Nanobody design against Aureobasidium Ten1

The target is Ten1 from Aureobasidium, a subunit of the telomere-associated CST complex; the sequence used may cover just one domain. The site combines strands, loops and a helical stretch, and offers both hydrophobic and positively charged side chains.

Target sequence: MSASSPLPSRLCSISQLPTLRSSDKVRFLGCVNHYDEATATLSLFHNFPTPQDRQIAQVDISQLLDTIDRQLLQIGAWINVVGYVTPSTSTNRIQVQAVIIWSAGAINLQQYETALVSRQTT

Starting nanobody (VHH, 123 residues): QVQLQESGGGLVQPGGSLRLSCAASGFTLSNYPMYWVRQAPEKGLEWVSTIFGGSSASYYKDSVKGRFTVSRDNAKNTLYLQMNSLKPEDAAQYYCAKGPSWAFGDVDEIESRGQGTQVTVSS

Backbone model:
Amino acid sequence: MSASSPLPSRLCSISQLPTLRSSDKVRFLGCVNHYDEATATLSLFHNFPTPQDRQIAQVDISQLLDTIDRQLLQIGAWINVVGYVTPSTSTNRIQVQAVIIWSAGAINLQQYETALVSRQTT
Amino acid sequence: QVQLQESGGGLVQPGGSLRLSCAASGFTLSNYPMYWVRQAPEKGLEWVSTIFGGSSASYYKDSVKGRFTVSRDNAKNTLYLQMNSLKPEDAAQYYCAKGPSWAFGDVDEIESRGQGTQVTVSS
């Protein structure tokens, strides 16, 4: 029940997304690797905890196109996502249906990574 | 240096309206998620509303949805909270707050806030 505040989305890293179930609500930060305008899909990554743990999240923003400035989604931009993990249909890539995205601008990545560790999101 | 200055609080009767203002300096307000949070006596901070930078998207605590509206004026670097249909349960010290750019609604994610402005609702 969401009577008093938005339900907290689980703060997690992109590397943790494969451990989650379909329909889990998540909040994460990633760097734009690619934006496919034809499918309205952002490919996001975050080299955390290490570069070897890098994963790509495929984020569907098709339901958000009328509310965001797509120029903010350029390669190398840091983007926050609140969304739901969705089933992979044809690949083992991590799929997310976005509910909200926003630009992180000049991100303090160390602060974000410290918060990830302290929240114990596994 | 980040500074936030709230104003516009006061005493109103139930059903009344107030508009709170938050003047920001030391950063461009529209580049960050901005919050309104409140604290009633003997209670912790409670999230009220968030507005995201770069868009007009805004989110509200369920108990204030439809009654409160958050907005900003980028030219004045100022955040507003229009509060209508005020109830005694809305009485609190109200703060505007800046979070890190990855923040959403969680009061543990506040980086800075002002000194607050008091809203009192009594008949």

All structures and binding outcomes here are computed predictions, and none comes from an assay. Numbering runs sequentially along each chain rather than by an antibody scheme, and both chains happen to have a W102. Every change is in the binder, and each mutant is built from and compared with the best design so far, called the reference.

1. S101→G + D106→N + E109→N ranks far worse than the starting reference. In CDR3, S101 hydrogen-bonds to the backbone of target A104, D106 forms a salt bridge with target R119, and E109 pairs with target R27 and R119. The mutant cannot be placed reliably. Losing both negative charges is a plausible cause, but the changes are not tested separately.

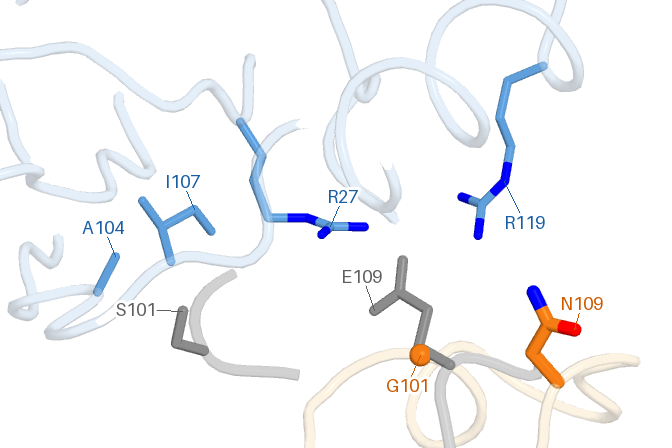
S101→G and E109→N overlaid on the reference pose, with old side chains gray, new ones orange, and target R27, A104, I107 and R119 blue. Throughout, dashed lines are the polar contacts of just the one model drawn; some don't hold up in repeat predictions, and the text doesn't count them.

2. W102→N is predicted to destabilize the complex severely. This CDR3 tryptophan lies against target I107, Q111, Y112 and A115, while its backbone hydrogen-bonds to target R27. Asparagine yields no dependable binding mode, probably because a small polar group cannot cover that largely hydrophobic patch.

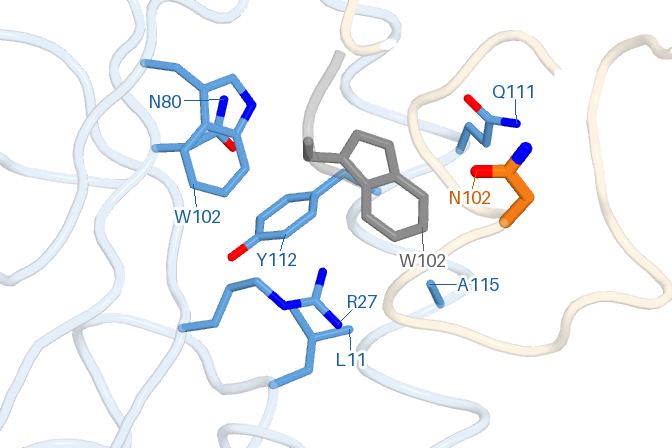
W102→N overlaid on the reference pose, near target R27, Q111, Y112 and A115.

3. S101→D is far inferior by the score. The serine sits against target A104, with its own backbone hydrogen-bonded to target N80 and W102. With aspartate the pose becomes uncertain; a charge held so close to the backbone may be hard to accommodate here.

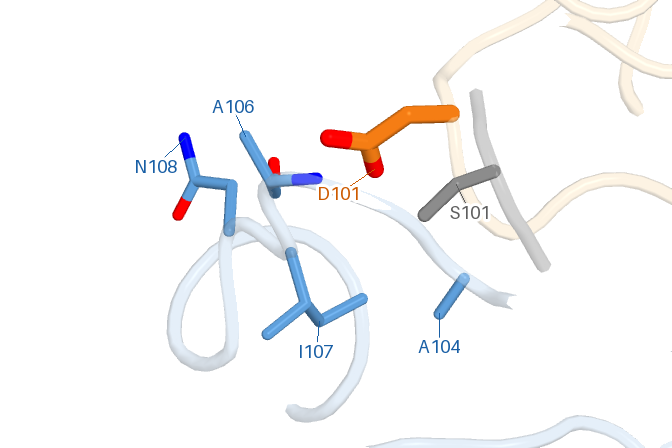
S101→D with target A104, A106, I107 and N108.

4. S101→E ranks about the same, and the reference stays. Glutamate keeps the backbone bonds to target N80 and W102, loses the hydrogen bond to target A104, and rests against target A104 and I107. Its extra methylene may carry the charge farther out than aspartate can.

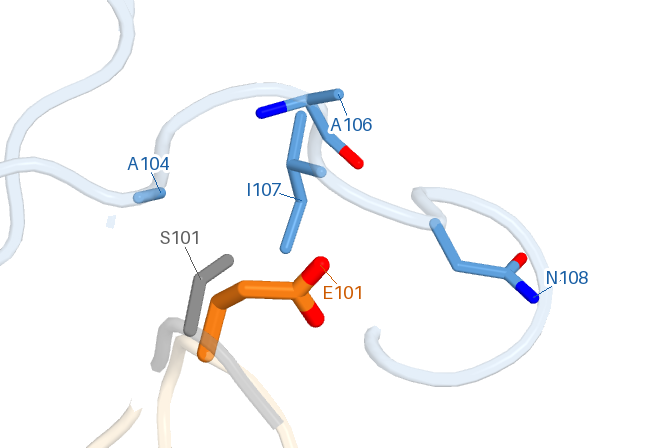
S101→E with target A104, A106, I107 and N108.

5. W102→Y ranks worse. The tryptophan's fit against target I107, Q111, Y112 and A115 gives way to an uncertain placement. Aromatic character alone seems insufficient, and the size or shape of the indole probably matters.

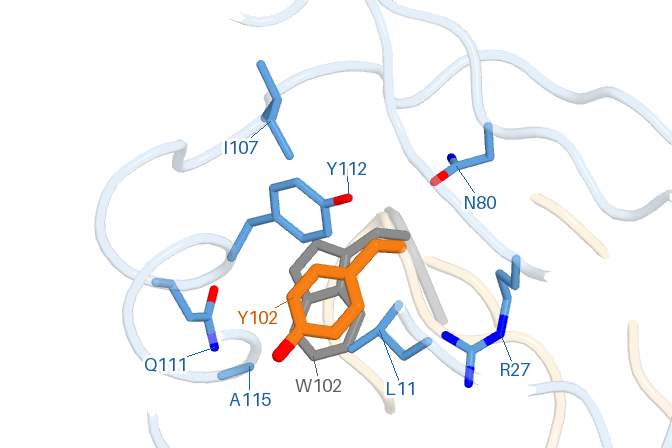
W102→Y among target L11, I107, Q111, Y112 and A115.

6. F52→Y is predicted to destabilize the complex. In CDR2, F52 contacts target I100 and W102, whereas the mutant has no trustworthy pose. The added hydroxyl may crowd this nonpolar surface or become buried without a partner.

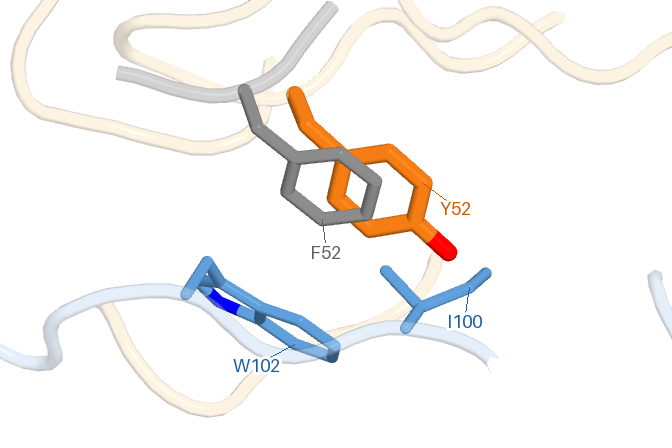
F52→Y beside target I100 and W102.

7. E109→D is inferior by the score. Glutamate pairs with both target R27 and R119, but aspartate holds only R119, and binder F104 also loses contact with target I100. Since the charge is unchanged, the shorter reach is the likely problem.

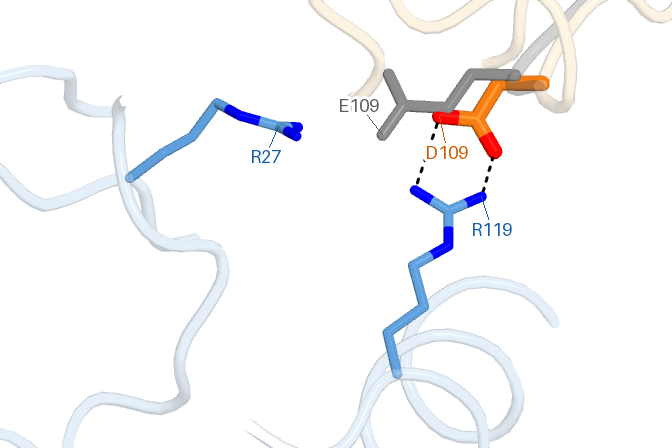
E109→D with target R27 and R119.

8. G53→P ranks better and becomes the reference. The CDR2 glycine has no consistent target contact, while proline leans on target W102. Ring-against-ring packing and a stiffer loop could both help. Binder F104 again loses target I100, so that contact appears dispensable.

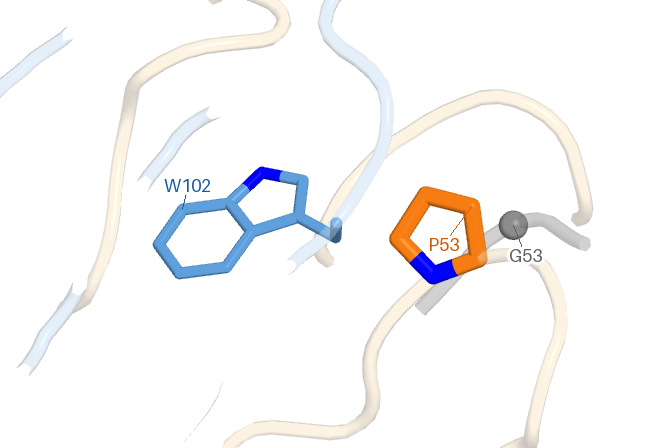
G53→P beside target W102.

9. F104→Y is predicted to stabilize the complex and is carried forward with P53. This CDR3 ring stays against target R27, V82 and W102, trades target L7 and P8 for P6, and gains a hydrogen bond to target K25. The hydroxyl may help because it finds a polar partner while the ring keeps its central packing.

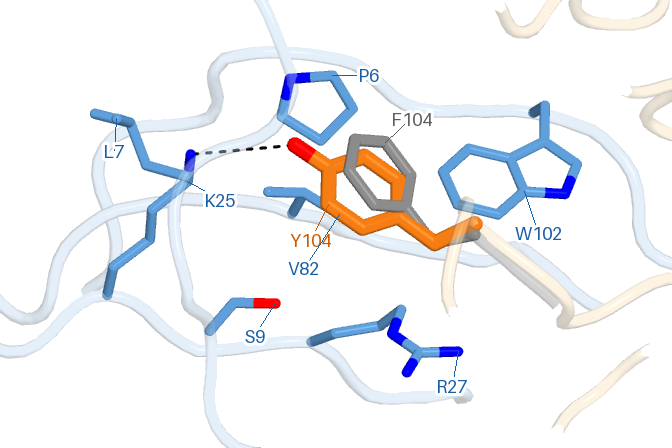
F104→Y with target P6, K25, R27, V82 and W102.

10. E109→R ranks far worse. The glutamate's salt bridges to target R27 and R119 are no longer possible, and no reliable pose emerges. Repulsion between the new arginine and those on the target is the natural inference.

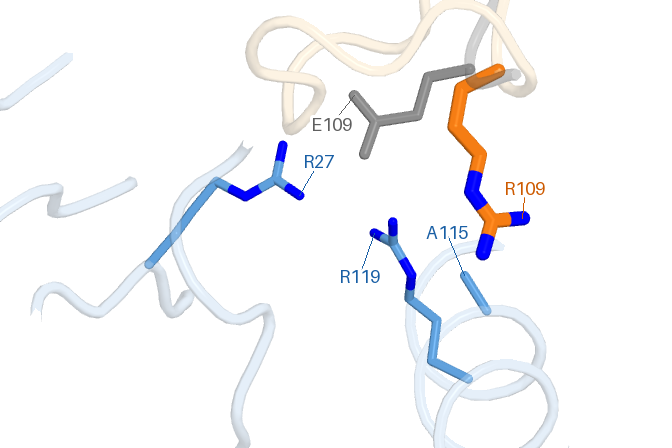
E109→R with target R27, A115 and R119.

11. P53→G + S58→K + W102→F is predicted to destabilize the complex greatly. Position 53 gives up target W102 and only grazes target S103, while position 58 in CDR2 loses a backbone hydrogen bond to target A3. F102 retains target R27, Y112 and A115 and adds L11 and Q111. Elsewhere, binder P33, S55 and D106 lose target W102, T67 and R119, respectively. With losses so widespread, the phenylalanine cannot be singled out.

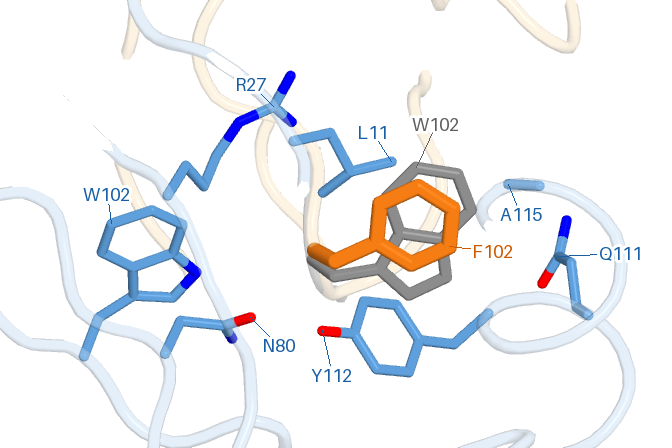
W102→F among target L11, R27, Q111, Y112 and A115.

12. S101→P is inferior to the reference by the score. Proline preserves the backbone bonds to target N80 and W102 but exchanges the hydrogen bond and packing at target A104 for contact with I107. Binder W102 gains target L11, and binder D106 loses its salt bridge to target R119. The rigid ring may bend CDR3 unfavorably.

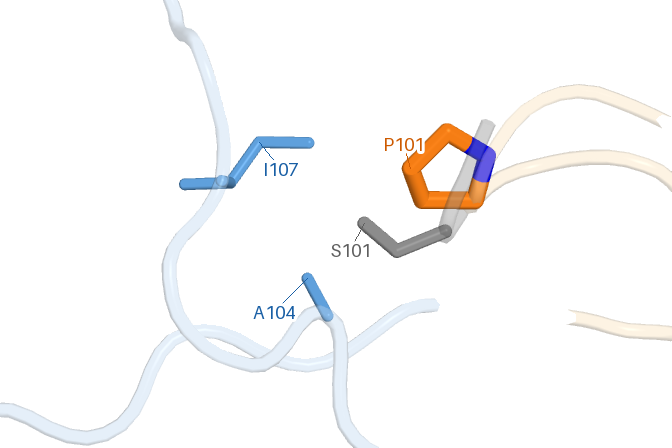
S101→P with target A104 and I107.

13. S55→Y + P100→F + G105→E is superior by the score, and all three changes join the reference. Y55 in CDR2 contacts target T67, as serine does. In CDR3, F100 lies against target Q111, which proline only brushes, and E105 grazes target S9, where glycine has no steady partner. The pose shifts, with binder P33 losing target W102 and framework W47 losing target S5 and P6. The larger rings may supply more packing surface, but no single change can be credited.

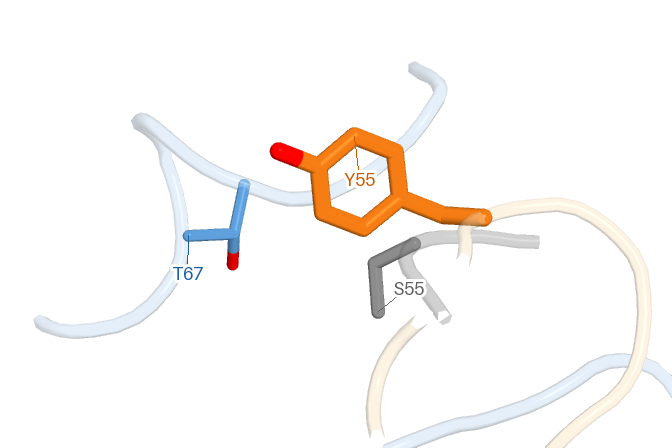
S55→Y beside target T67.

14. A103→V ranks far worse. This CDR3 alanine makes only glancing contact with target R27 and W102, yet valine leaves the binder without a convincing pose. The contacts do not explain so large an effect, though a branched side chain might crowd the loop.

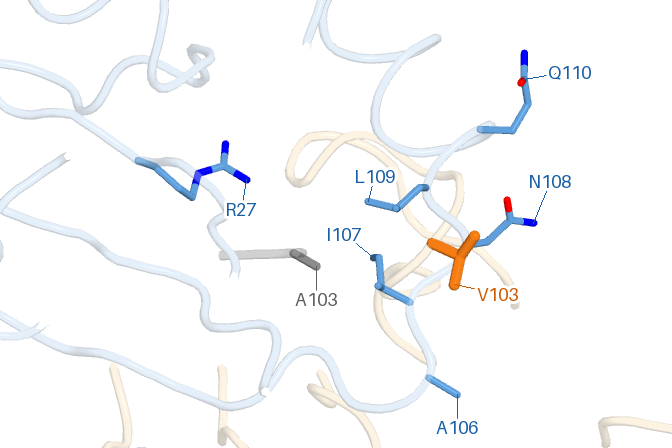
A103→V overlaid on the reference pose, near target R27, I107 and N108.

15. W102→L + D106→W + E109→A is far inferior by the score. The mutant lacks the indole that covers target L11, I107, Q111, Y112 and A115, along with the acids that engage target R27 and R119. Its placement is unresolved, and either loss could contribute.

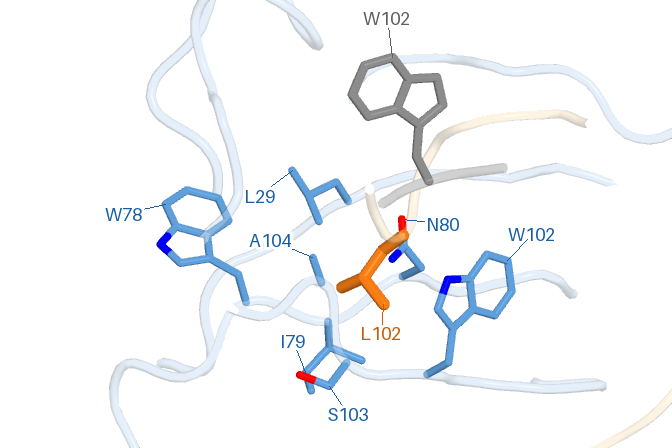
W102→L overlaid on the reference pose, near target L29, W78, N80 and W102.

16. Y55→N + F100→Y + S101→T leaves the ranking essentially unchanged and is not kept. N55 hydrogen-bonds to target T67 in place of packing, Y100 still lies against target Q111, and T101 reproduces the serine's contacts with target N80, W102 and A104. Keeping the same partners may explain the tie, although opposing effects could also cancel.

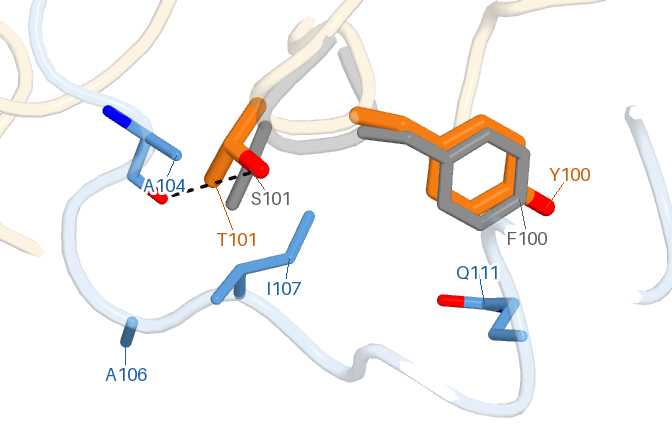
S101→T and F100→Y with target A104, A106, I107 and Q111.

17. Y59→I is about level with the reference by the score, so tyrosine stays. By now this CDR2 residue only skims target K25, and isoleucine makes no lasting contact, while binder P33 regains target W102. The position appears peripheral in this pose.

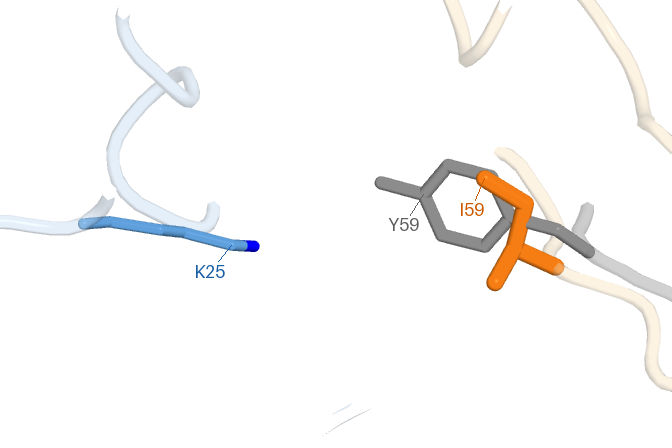
Y59→I beside target K25.

The best design overall is mutant 13, carrying G53→P + S55→Y + P100→F + F104→Y + G105→E. It ranks far better than the start, and its interface is predicted with confidence.

Final sequence: QVQLQESGGGLVQPGGSLRLSCAASGFTLSNYPMYWVRQAPEKGLEWVSTIFPGYSASYYKDSVKGRFTVSRDNAKNTLYLQMNSLKPEDAAQYYCAKGFSWAYEDVDEIESRGQGTQVTVSS

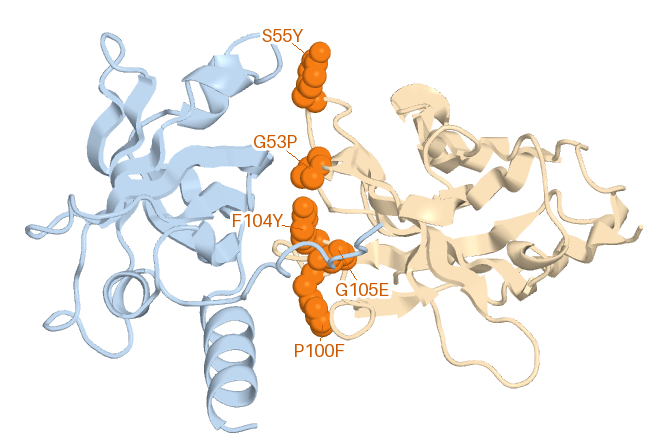
The whole final complex, with the target pale blue, the binder pale orange, and side chains that differ from the start as orange spheres.

For this target, the predictions favor a CDR3 that combines a large aromatic anchor with acidic side chains. Binder W102 covers the patch around target Y112 and A115, glutamate at 109 reaches both target R27 and R119, and binder D106 also pairs with R119, though it is never changed alone. Serine at 101 suits the stretch beside target A104; glutamate is tolerated, as is threonine in combination. Position 103 favors alanine over valine. Tyrosine is preferred at 104, against target R27, V82 and W102, although its hydrogen bond to target K25 is not among the final contacts.

In CDR2, the predictions favor nonpolar rings, F52 and P53, against target W102. Binder Y55 and F100 meet target T67 and Q111, but their benefit is seen only together with E105, and alternatives rank similarly. The changes to avoid, by these predictions, are asparagine or tyrosine at 102, a shorter acid or a positive charge at 109, aspartate or proline at 101, valine at 103, and a hydroxyl on the ring at 52.